Mutating a nanobody against kynurenine formamidase

The target is kynurenine formamidase (BNA7) from Scheffersomyces stipitis.

Target sequence: MSEKIVFYGKEQLQRIRIFNYSESNDKTLIVLHGGGWRDPRNSYNDFEDMANYILEEKKATNINIIGIDYRLSPFIKHPVHLIDVLTAFRYILENYKTGQLSIVGHSVGATLLLEILNYVEIIQTGLEQLETSEPSIEELQTLFDFISKNLTFKTMYFLDGIYDVRALLEEYPSYDFFVKSAFVSTVAIEEASQLSWKQHNEAFKIAVDKYEILHSLEDELLSLNQPKLFAKYLQDRKIECSFRTGNWGEHEQVYRSQAVSEHVLQNM

Starting nanobody, numbered sequentially along the chain: EVQLVESGGGLVQPGGSLRLSCAASGFTFDEYYMTWVRQAPGKGLEWVAIINQDGESTDYVDSVKGRFTISRDNAKKSLYLQMNSLRAEDTAVYYCARWGKIKEWFWFDYRGQGTLVTVSS

This is the structural model for those sequences.
Amino acid sequence: MSEKIVFYGKEQLQRIRIFNYSESNDKTLIVLHGGGWRDPRNSYNDFEDMANYILEEKKATNINIIGIDYRLSPFIKHPVHLIDVLTAFRYILENYKTGQLSIVGHSVGATLLLEILNYVEIIQTGLEQLETSEPSIEELQTLFDFISKNLTFKTMYFLDGIYDVRALLEEYPSYDFFVKSAFVSTVAIEEASQLSWKQHNEAFKIAVDKYEILHSLEDELLSLNQPKLFAKYLQDRKIECSFRTGNWGEHEQVYRSQAVSEHVLQNM
Amino acid sequence: EVQLVESGGGLVQPGGSLRLSCAASGFTFDEYYMTWVRQAPGKGLEWVAIINQDGESTDYVDSVKGRFTISRDNAKKSLYLQMNSLRAEDTAVYYCARWGKIKEWFWFDYRGQGTLVTVSS
Repeated sequence: MSEKIVFYGKEQLQRIRIFNYSESNDKTLIVLHGGGWRDPRNSYNDFEDMANYILEEKKATNINIIGIDYRLSPFIKHPVHLIDVLTAFRYILENYKTGQLSIVGHSVGATLLLEILNYVEIIQTGLEQLETSEPSIEELQTLFDFISKNLTFKTMYFLDGIYDVRALLEEYPSYDFFVKSAFVSTVAIEEASQLSWKQHNEAFKIAVDKYEILHSLEDELLSLNQPKLFAKYLQDRKIECSFRTGNWGEHEQVYRSQAVSEHVLQNM
Repeated sequence: EVQLVESGGGLVQPGGSLRLSCAASGFTFDEYYMTWVRQAPGKGLEWVAIINQDGESTDYVDSVKGRFTISRDNAKKSLYLQMNSLRAEDTAVYYCARWGKIKEWFWFDYRGQGTLVTVSS
């Protein structure tokens, strides 16, 4: 596996890791880490074991693996994490032949996947709450035009995710400490949750063929409540999804599970 | 084992300055965000400032912006807080703290014993 690092922006964390690449490969797996929007010990390297399993142990051919890092709170706030992820996708799609894309998001990475599905309103509303002029309206529209024309997914894998931040805080009030570092206000949290969750009477902004929800029964930070809420949300919209559980380790171990890596490989 | 030892507190008049220092040991200092928190008499903990691994990004609670500067020296495994234009409401015990993973219940996973800053005429 490669240690190649490429920057999609000027900041240290605006980077991707190319675990491997060939333009002849017709599939690409993107991996998106969590860490509560704030933990610098979480990065694209969280998925080293998954990449090693797919590429070295199973010797899968025809698959690229690319990991995305993004800027962290409290130095930036929602929706800047999402803007970085979309900027990373633009960079990847402009510079690499990816073939068919699939993506794994862990924890807050799964939150970001949910947000991608309605990214325009989420980003616009979030930027209004920040009261910032960066990025400019023109820069943002250019990004949105690119993403709308070019980004689709075969499979989204949601791994031990956070989907409803309001429900999260009702179940675990003590998690307020990391949620508050990622959002400018309670109003910003409420609006991001509403836009991600209950407002969708129309098709999502990004086409996705398959939704896979995975949750470790051994996760000590998140109960099954979060994935059950998300599965019901998709069901209510008549969107088919797979919901799987297993004994895949604690919250920061699940993405190292060979069983999880095997499931991802088989369903790309 | 993680150790954080603060120093530099004391009595100072309003408008004065102090520099707090923190010596860190028992962990790889340059891999962690570091933070200062404080506790005024009879009050809960208040987050004051944070700095990333290489010192390029900082953030502050609004009440100290423009007056306080957080910095670090990774070679010396040291964290600093320069406090200028001190006010009576800055009176508190100041703790050097390591920014922890989500499994921790607070903004930090370890803190020192603290150093007292008293701002009084």

Every structure and every effect on binding described here comes from a computer prediction of the interface, and none has been measured.

Problem: The starting nanobody is our first working design. Its D59, in CDR2, rests against target F75. What does D59N do?

Solution: Predicted affinity is about the same, and D59 stays. N59 trades the F75 contact for a hydrogen bond to the backbone of target P74. Binder W99 also reaches P74, while binder Y32 loses a hydrogen bond to target R41, so gains and losses may cancel.

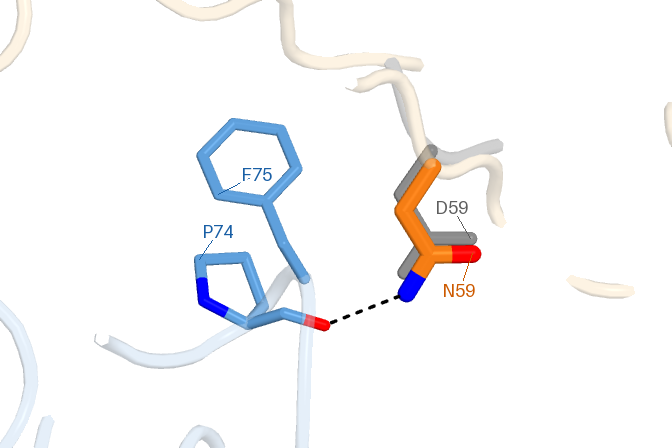
D59N beside target P74 and F75, with the old side chain gray, the new one orange and target residues blue. Only one of the repeated predictions is pictured each time, with dashes for its possible hydrogen bonds; the text follows the consensus of the predictions, so the two can differ.

Problem: Binder S57, also in CDR2, touches target F75 too. How does S57W fare?

Solution: The mutation is predicted to weaken binding greatly, so it is dropped. The modelled complex is too uncertain to assign contacts to W57. The bulky indole may not fit here, but that is conjecture.

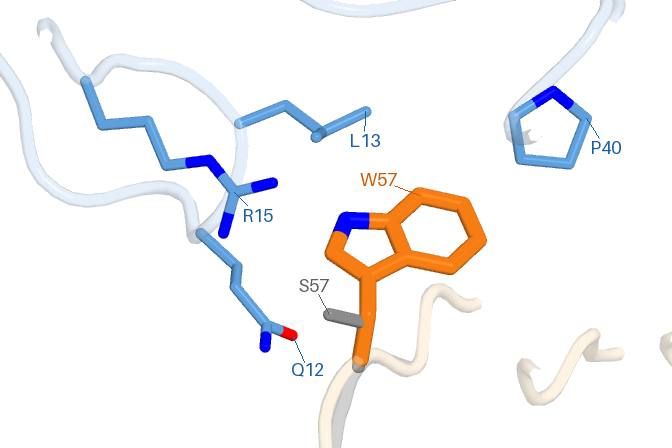
S57W with target Q12, L13, R15 and P40, the old binder laid onto the new pose.

Problem: What if the same serine, beside target F75, undergoes S57I?

Solution: Predicted affinity is lower, and the working design keeps serine. Again the nanobody cannot be placed reliably, so contacts offer no explanation.

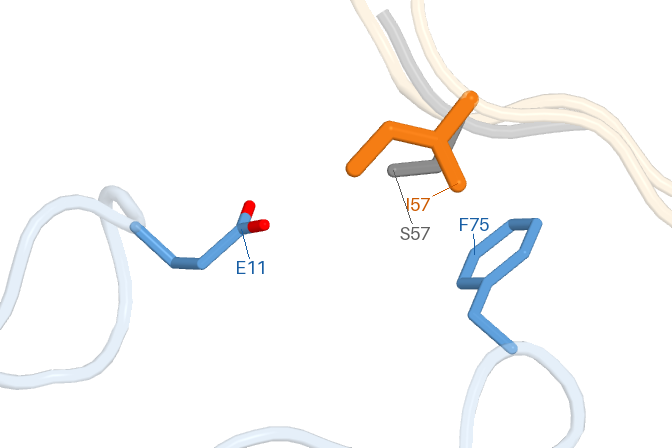
S57I with target E11 and F75.

Problem: S57L puts an isomer of isoleucine in place of the serine touching target F75. What follows?

Solution: This is predicted to strengthen binding, and S57L enters the working design. L57 still lies against F75, probably offering the ring more nonpolar surface than serine does. Shape seems to matter too: leucine is smaller than tryptophan and branches farther from the backbone than isoleucine.

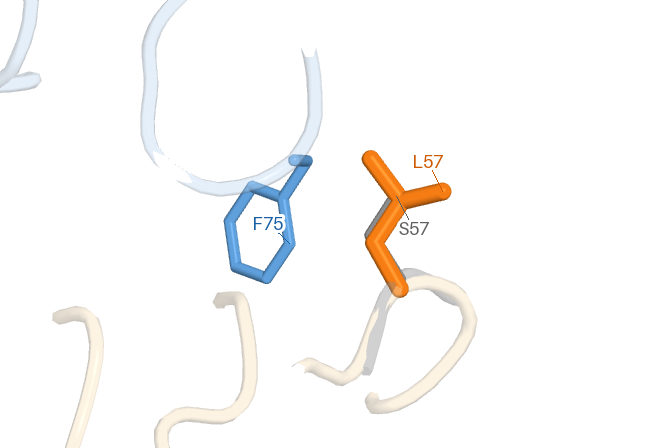
S57L beside target F75.

Problem: In CDR3, binder F106 only grazes target F177. Does F106W make a difference?

Solution: Predicted affinity is essentially unchanged, so F106 remains. W106 merely brushes target R38 and F177, which suggests that the larger ring finds little to hold. New contacts from binder D59 to target P74 and binder I102 to target L221 bring no evident benefit.

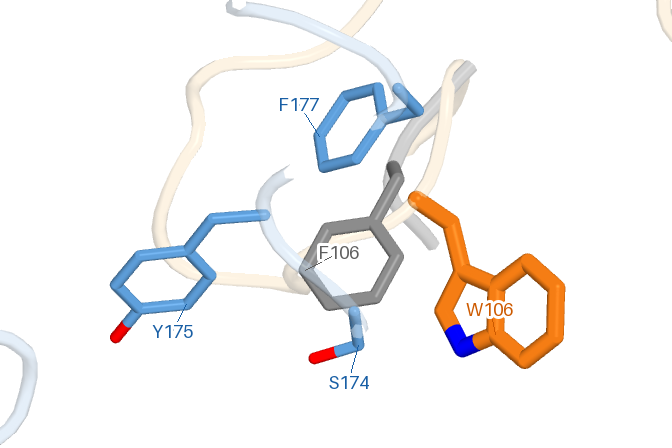
F106W with target S174, Y175 and F177.

Problem: Binder I50, in CDR2, sits against target P74 and F75. What is the effect of I50N?

Solution: The design has lower predicted affinity and is set aside. N50 touches the same two residues, but a polar amide is probably a poor partner for their nonpolar rings. Elsewhere, binder W107 loses target F177, and binder W99 exchanges a hydrogen bond to target R38 for one to R41.

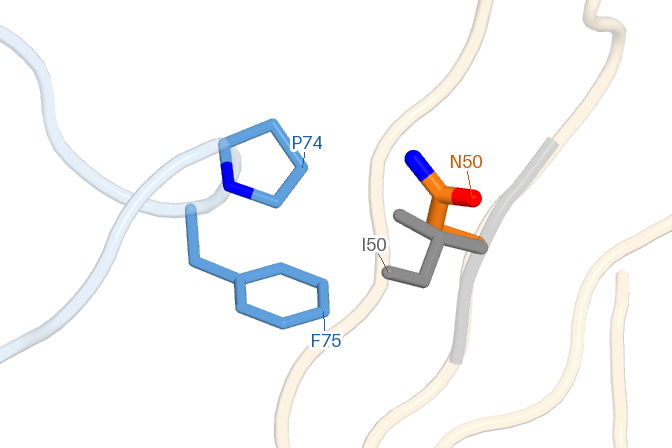
I50N beside target P74 and F75.

Problem: I50V shortens that isoleucine, facing target P74 and F75, by one carbon. How does the prediction respond?

Solution: Predicted affinity is much higher, and I50V joins the working design. V50 keeps both contacts. Binder W99 gains contact with target P74 and a backbone hydrogen bond to target R41, while binder K101 forms a salt bridge with target D39. W99 makes the same gains with I50N, so they cannot be the whole explanation. Valine may let the surfaces settle together while keeping the patch nonpolar.

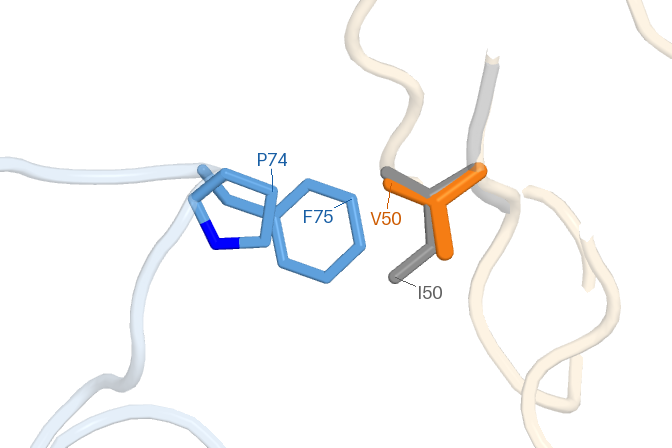
I50V beside target P74 and F75.

Problem: In the binder's CDR3, I102 nestles among target G36, R38, F178 and L221, while W105 skims target F177. What happens with I102R and W105M together?

Solution: The pair is predicted to weaken binding sharply, and neither is kept. R102 retains only a faint touch on target L221, and M105 hardly reaches target Y175 and L221. Binder K101 also stops packing against target D39 and R41. Replacing a well-seated hydrophobic residue with a charged one is a plausible cause, although neither mutation is tested alone.

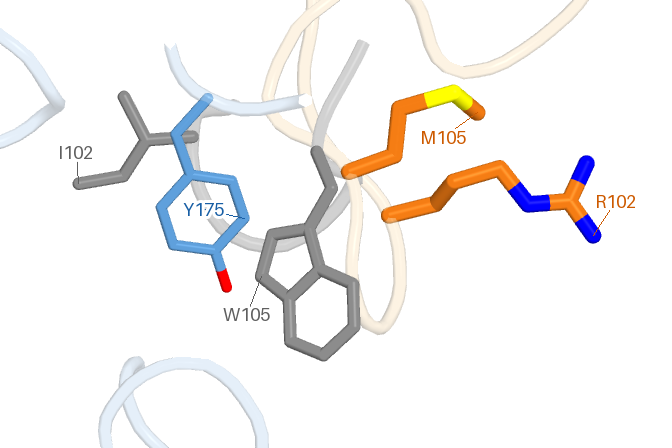
I102R and W105M with target Y175, the old binder laid onto the new pose.

Problem: Binder K101, in CDR3, lies along target D39 and R41 and forms a salt bridge with D39. How does K101W compare?

Solution: Predicted affinity is lower, so lysine stays. W101 contacts target D39, R41 and E252 and hydrogen bonds to N42, but cannot form a salt bridge. Binder I102 shifts from target R38 and L221 toward G35 and D39, and binder K103 also leaves L221. The lost charge and disturbed loop probably outweigh the added contacts.

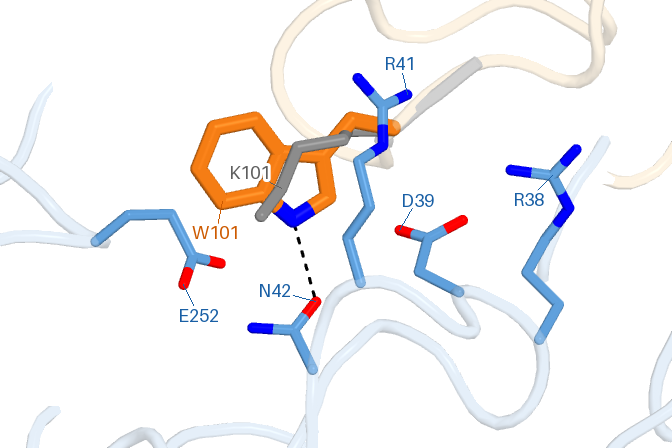
K101W with target R38, D39, R41, N42 and E252.

Problem: In CDR1, binder Y33 leans on target P40 and F75. What does Y33H do?

Solution: Predicted affinity is far lower, and tyrosine is retained. H33 meets the same residues, but its smaller, more polar ring may cover them less well. Binder W99 also loses its hydrogen bonds to target R38 and R41, suggesting that the disturbance spreads to CDR3.

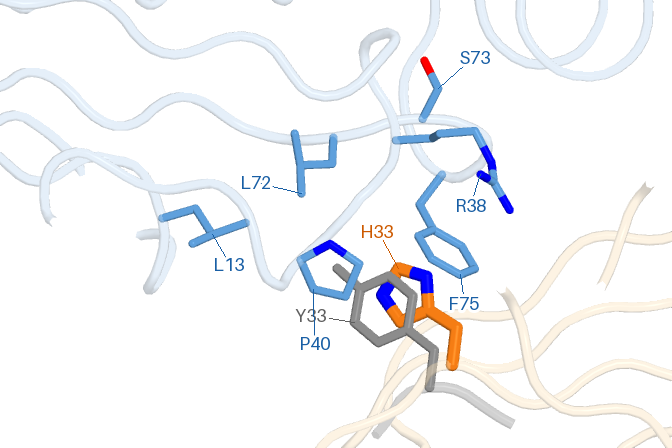
Y33H with target L13, R38, P40, L72, S73 and F75.

Problem: Binder W105 has a glancing contact with target F177, as its CDR3 neighbor F106 does with target R38 and F177. What comes of combining W105K and F106S?

Solution: Together they are predicted to strengthen binding greatly, and both enter the working design. K105 packs against target Y175, S106 stays at the fringe of R38 and F177, and binder K101 gives up its salt bridge to target D39. Two underused aromatics give way to polar residues that may better suit the edge of the interface, but the credit cannot be divided between them.

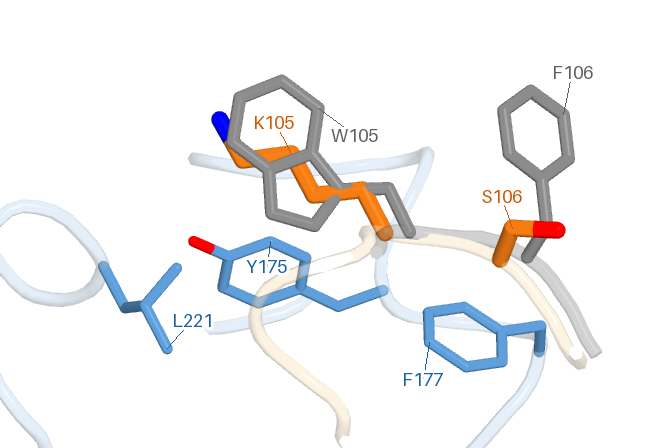
W105K and F106S with target Y175, F177 and L221.

Problem: Binder Y32, in CDR1, rests on target R41, and binder D59 now touches target P74 and F75. How do Y32D and D59W fare together?

Solution: This design has much lower predicted affinity and is discarded. D32 makes a salt bridge with R41 and W59 lies against P74 and F75. However, binder I102 loses target G36 and R38, and binder W107 loses its backbone hydrogen bond to R38. A loosened CDR3 may be the cost, and either mutation could be responsible.

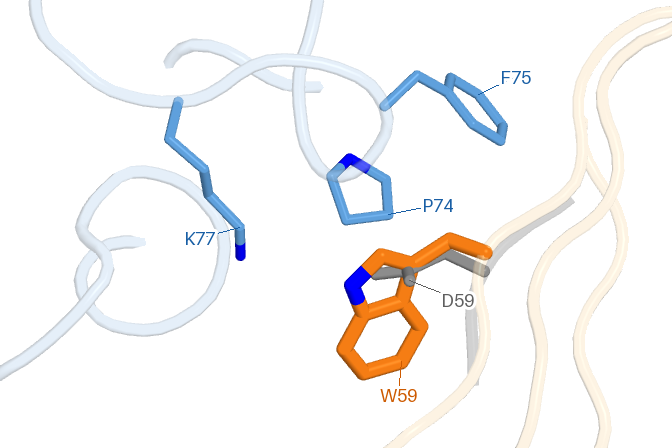
D59W with target P74, F75 and K77.

Problem: Y32E, on its own, replaces the tyrosine lying against target R41 with an acid. What is the result?

Solution: It is predicted to weaken binding substantially, so Y32 stays. E32 forms a salt bridge with R41, but binder K101 leaves target D39 and sits near the likewise positive R41, and binder I102 loses target G36. Both designs with an acid at position 32 suggest that a broad ring against this arginine is worth more than an opposite charge.

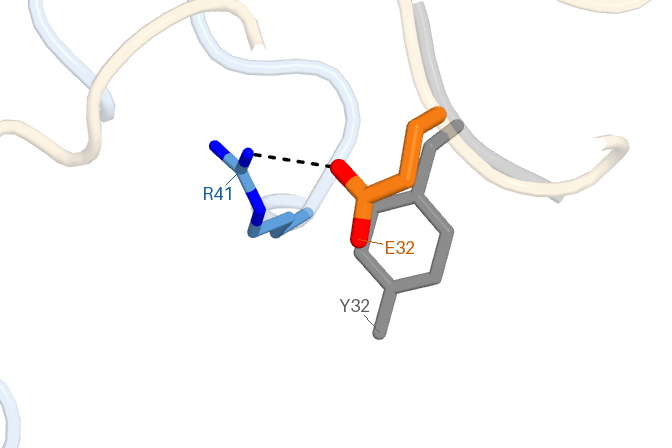
Y32E beside target R41.

Problem: Binder L57 contacts target F75, while binder S106 only brushes target R38 and F177. What do L57F and S106Y do together?

Solution: Predicted affinity is lower, and the working design stands. F57 still meets F75, and Y106 remains marginal. Binder E56 comes close to the similarly charged target E11, and binder K101 loses contact with target D39. The rings may add bulk without useful packing, though their effects are not separated.

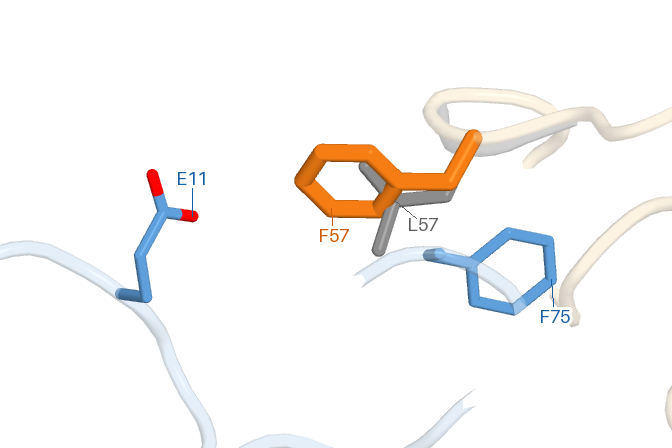
L57F with target E11 and F75.

The best design overall carries I50V, S57L, W105K and F106S. Its modelled interface is confident, and its predicted affinity is far higher than that of the start.

Final sequence: EVQLVESGGGLVQPGGSLRLSCAASGFTFDEYYMTWVRQAPGKGLEWVAVINQDGELTDYVDSVKGRFTISRDNAKKSLYLQMNSLRAEDTAVYYCARWGKIKEKSWFDYRGQGTLVTVSS

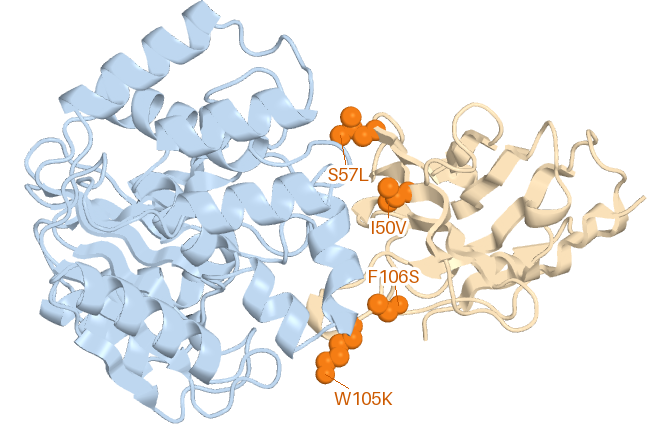
The final complex, with the target pale blue, the binder pale orange and side chains that differ from the start as orange spheres.

Against target P40, P74 and F75, the predictions favor closely fitted, largely nonpolar side chains: tyrosine at binder position 33, valine at 50 and leucine at 57. They disfavor histidine at 33, asparagine at 50, and isoleucine or tryptophan at 57.

Along the target loop from G36 to R41, the predictions favor preserving the CDR3 arrangement. Binder W99, G100 and W107 hydrogen bond to target R38, and the hydrophobic binder I102 spans from that loop to target F177, F178 and L221. Lysine is preferred to tryptophan at binder position 101, where it ends up paired with target E252. Target R41 forms a salt bridge with binder D109, yet at binder position 32 it is better served by tyrosine than by an acid.

Near target Y175 and F177, the predictions favor the polar binder pair K105 and S106 over large aromatics. Throughout, they argue against adding a ring or a salt bridge at the expense of the packing CDR3 already makes.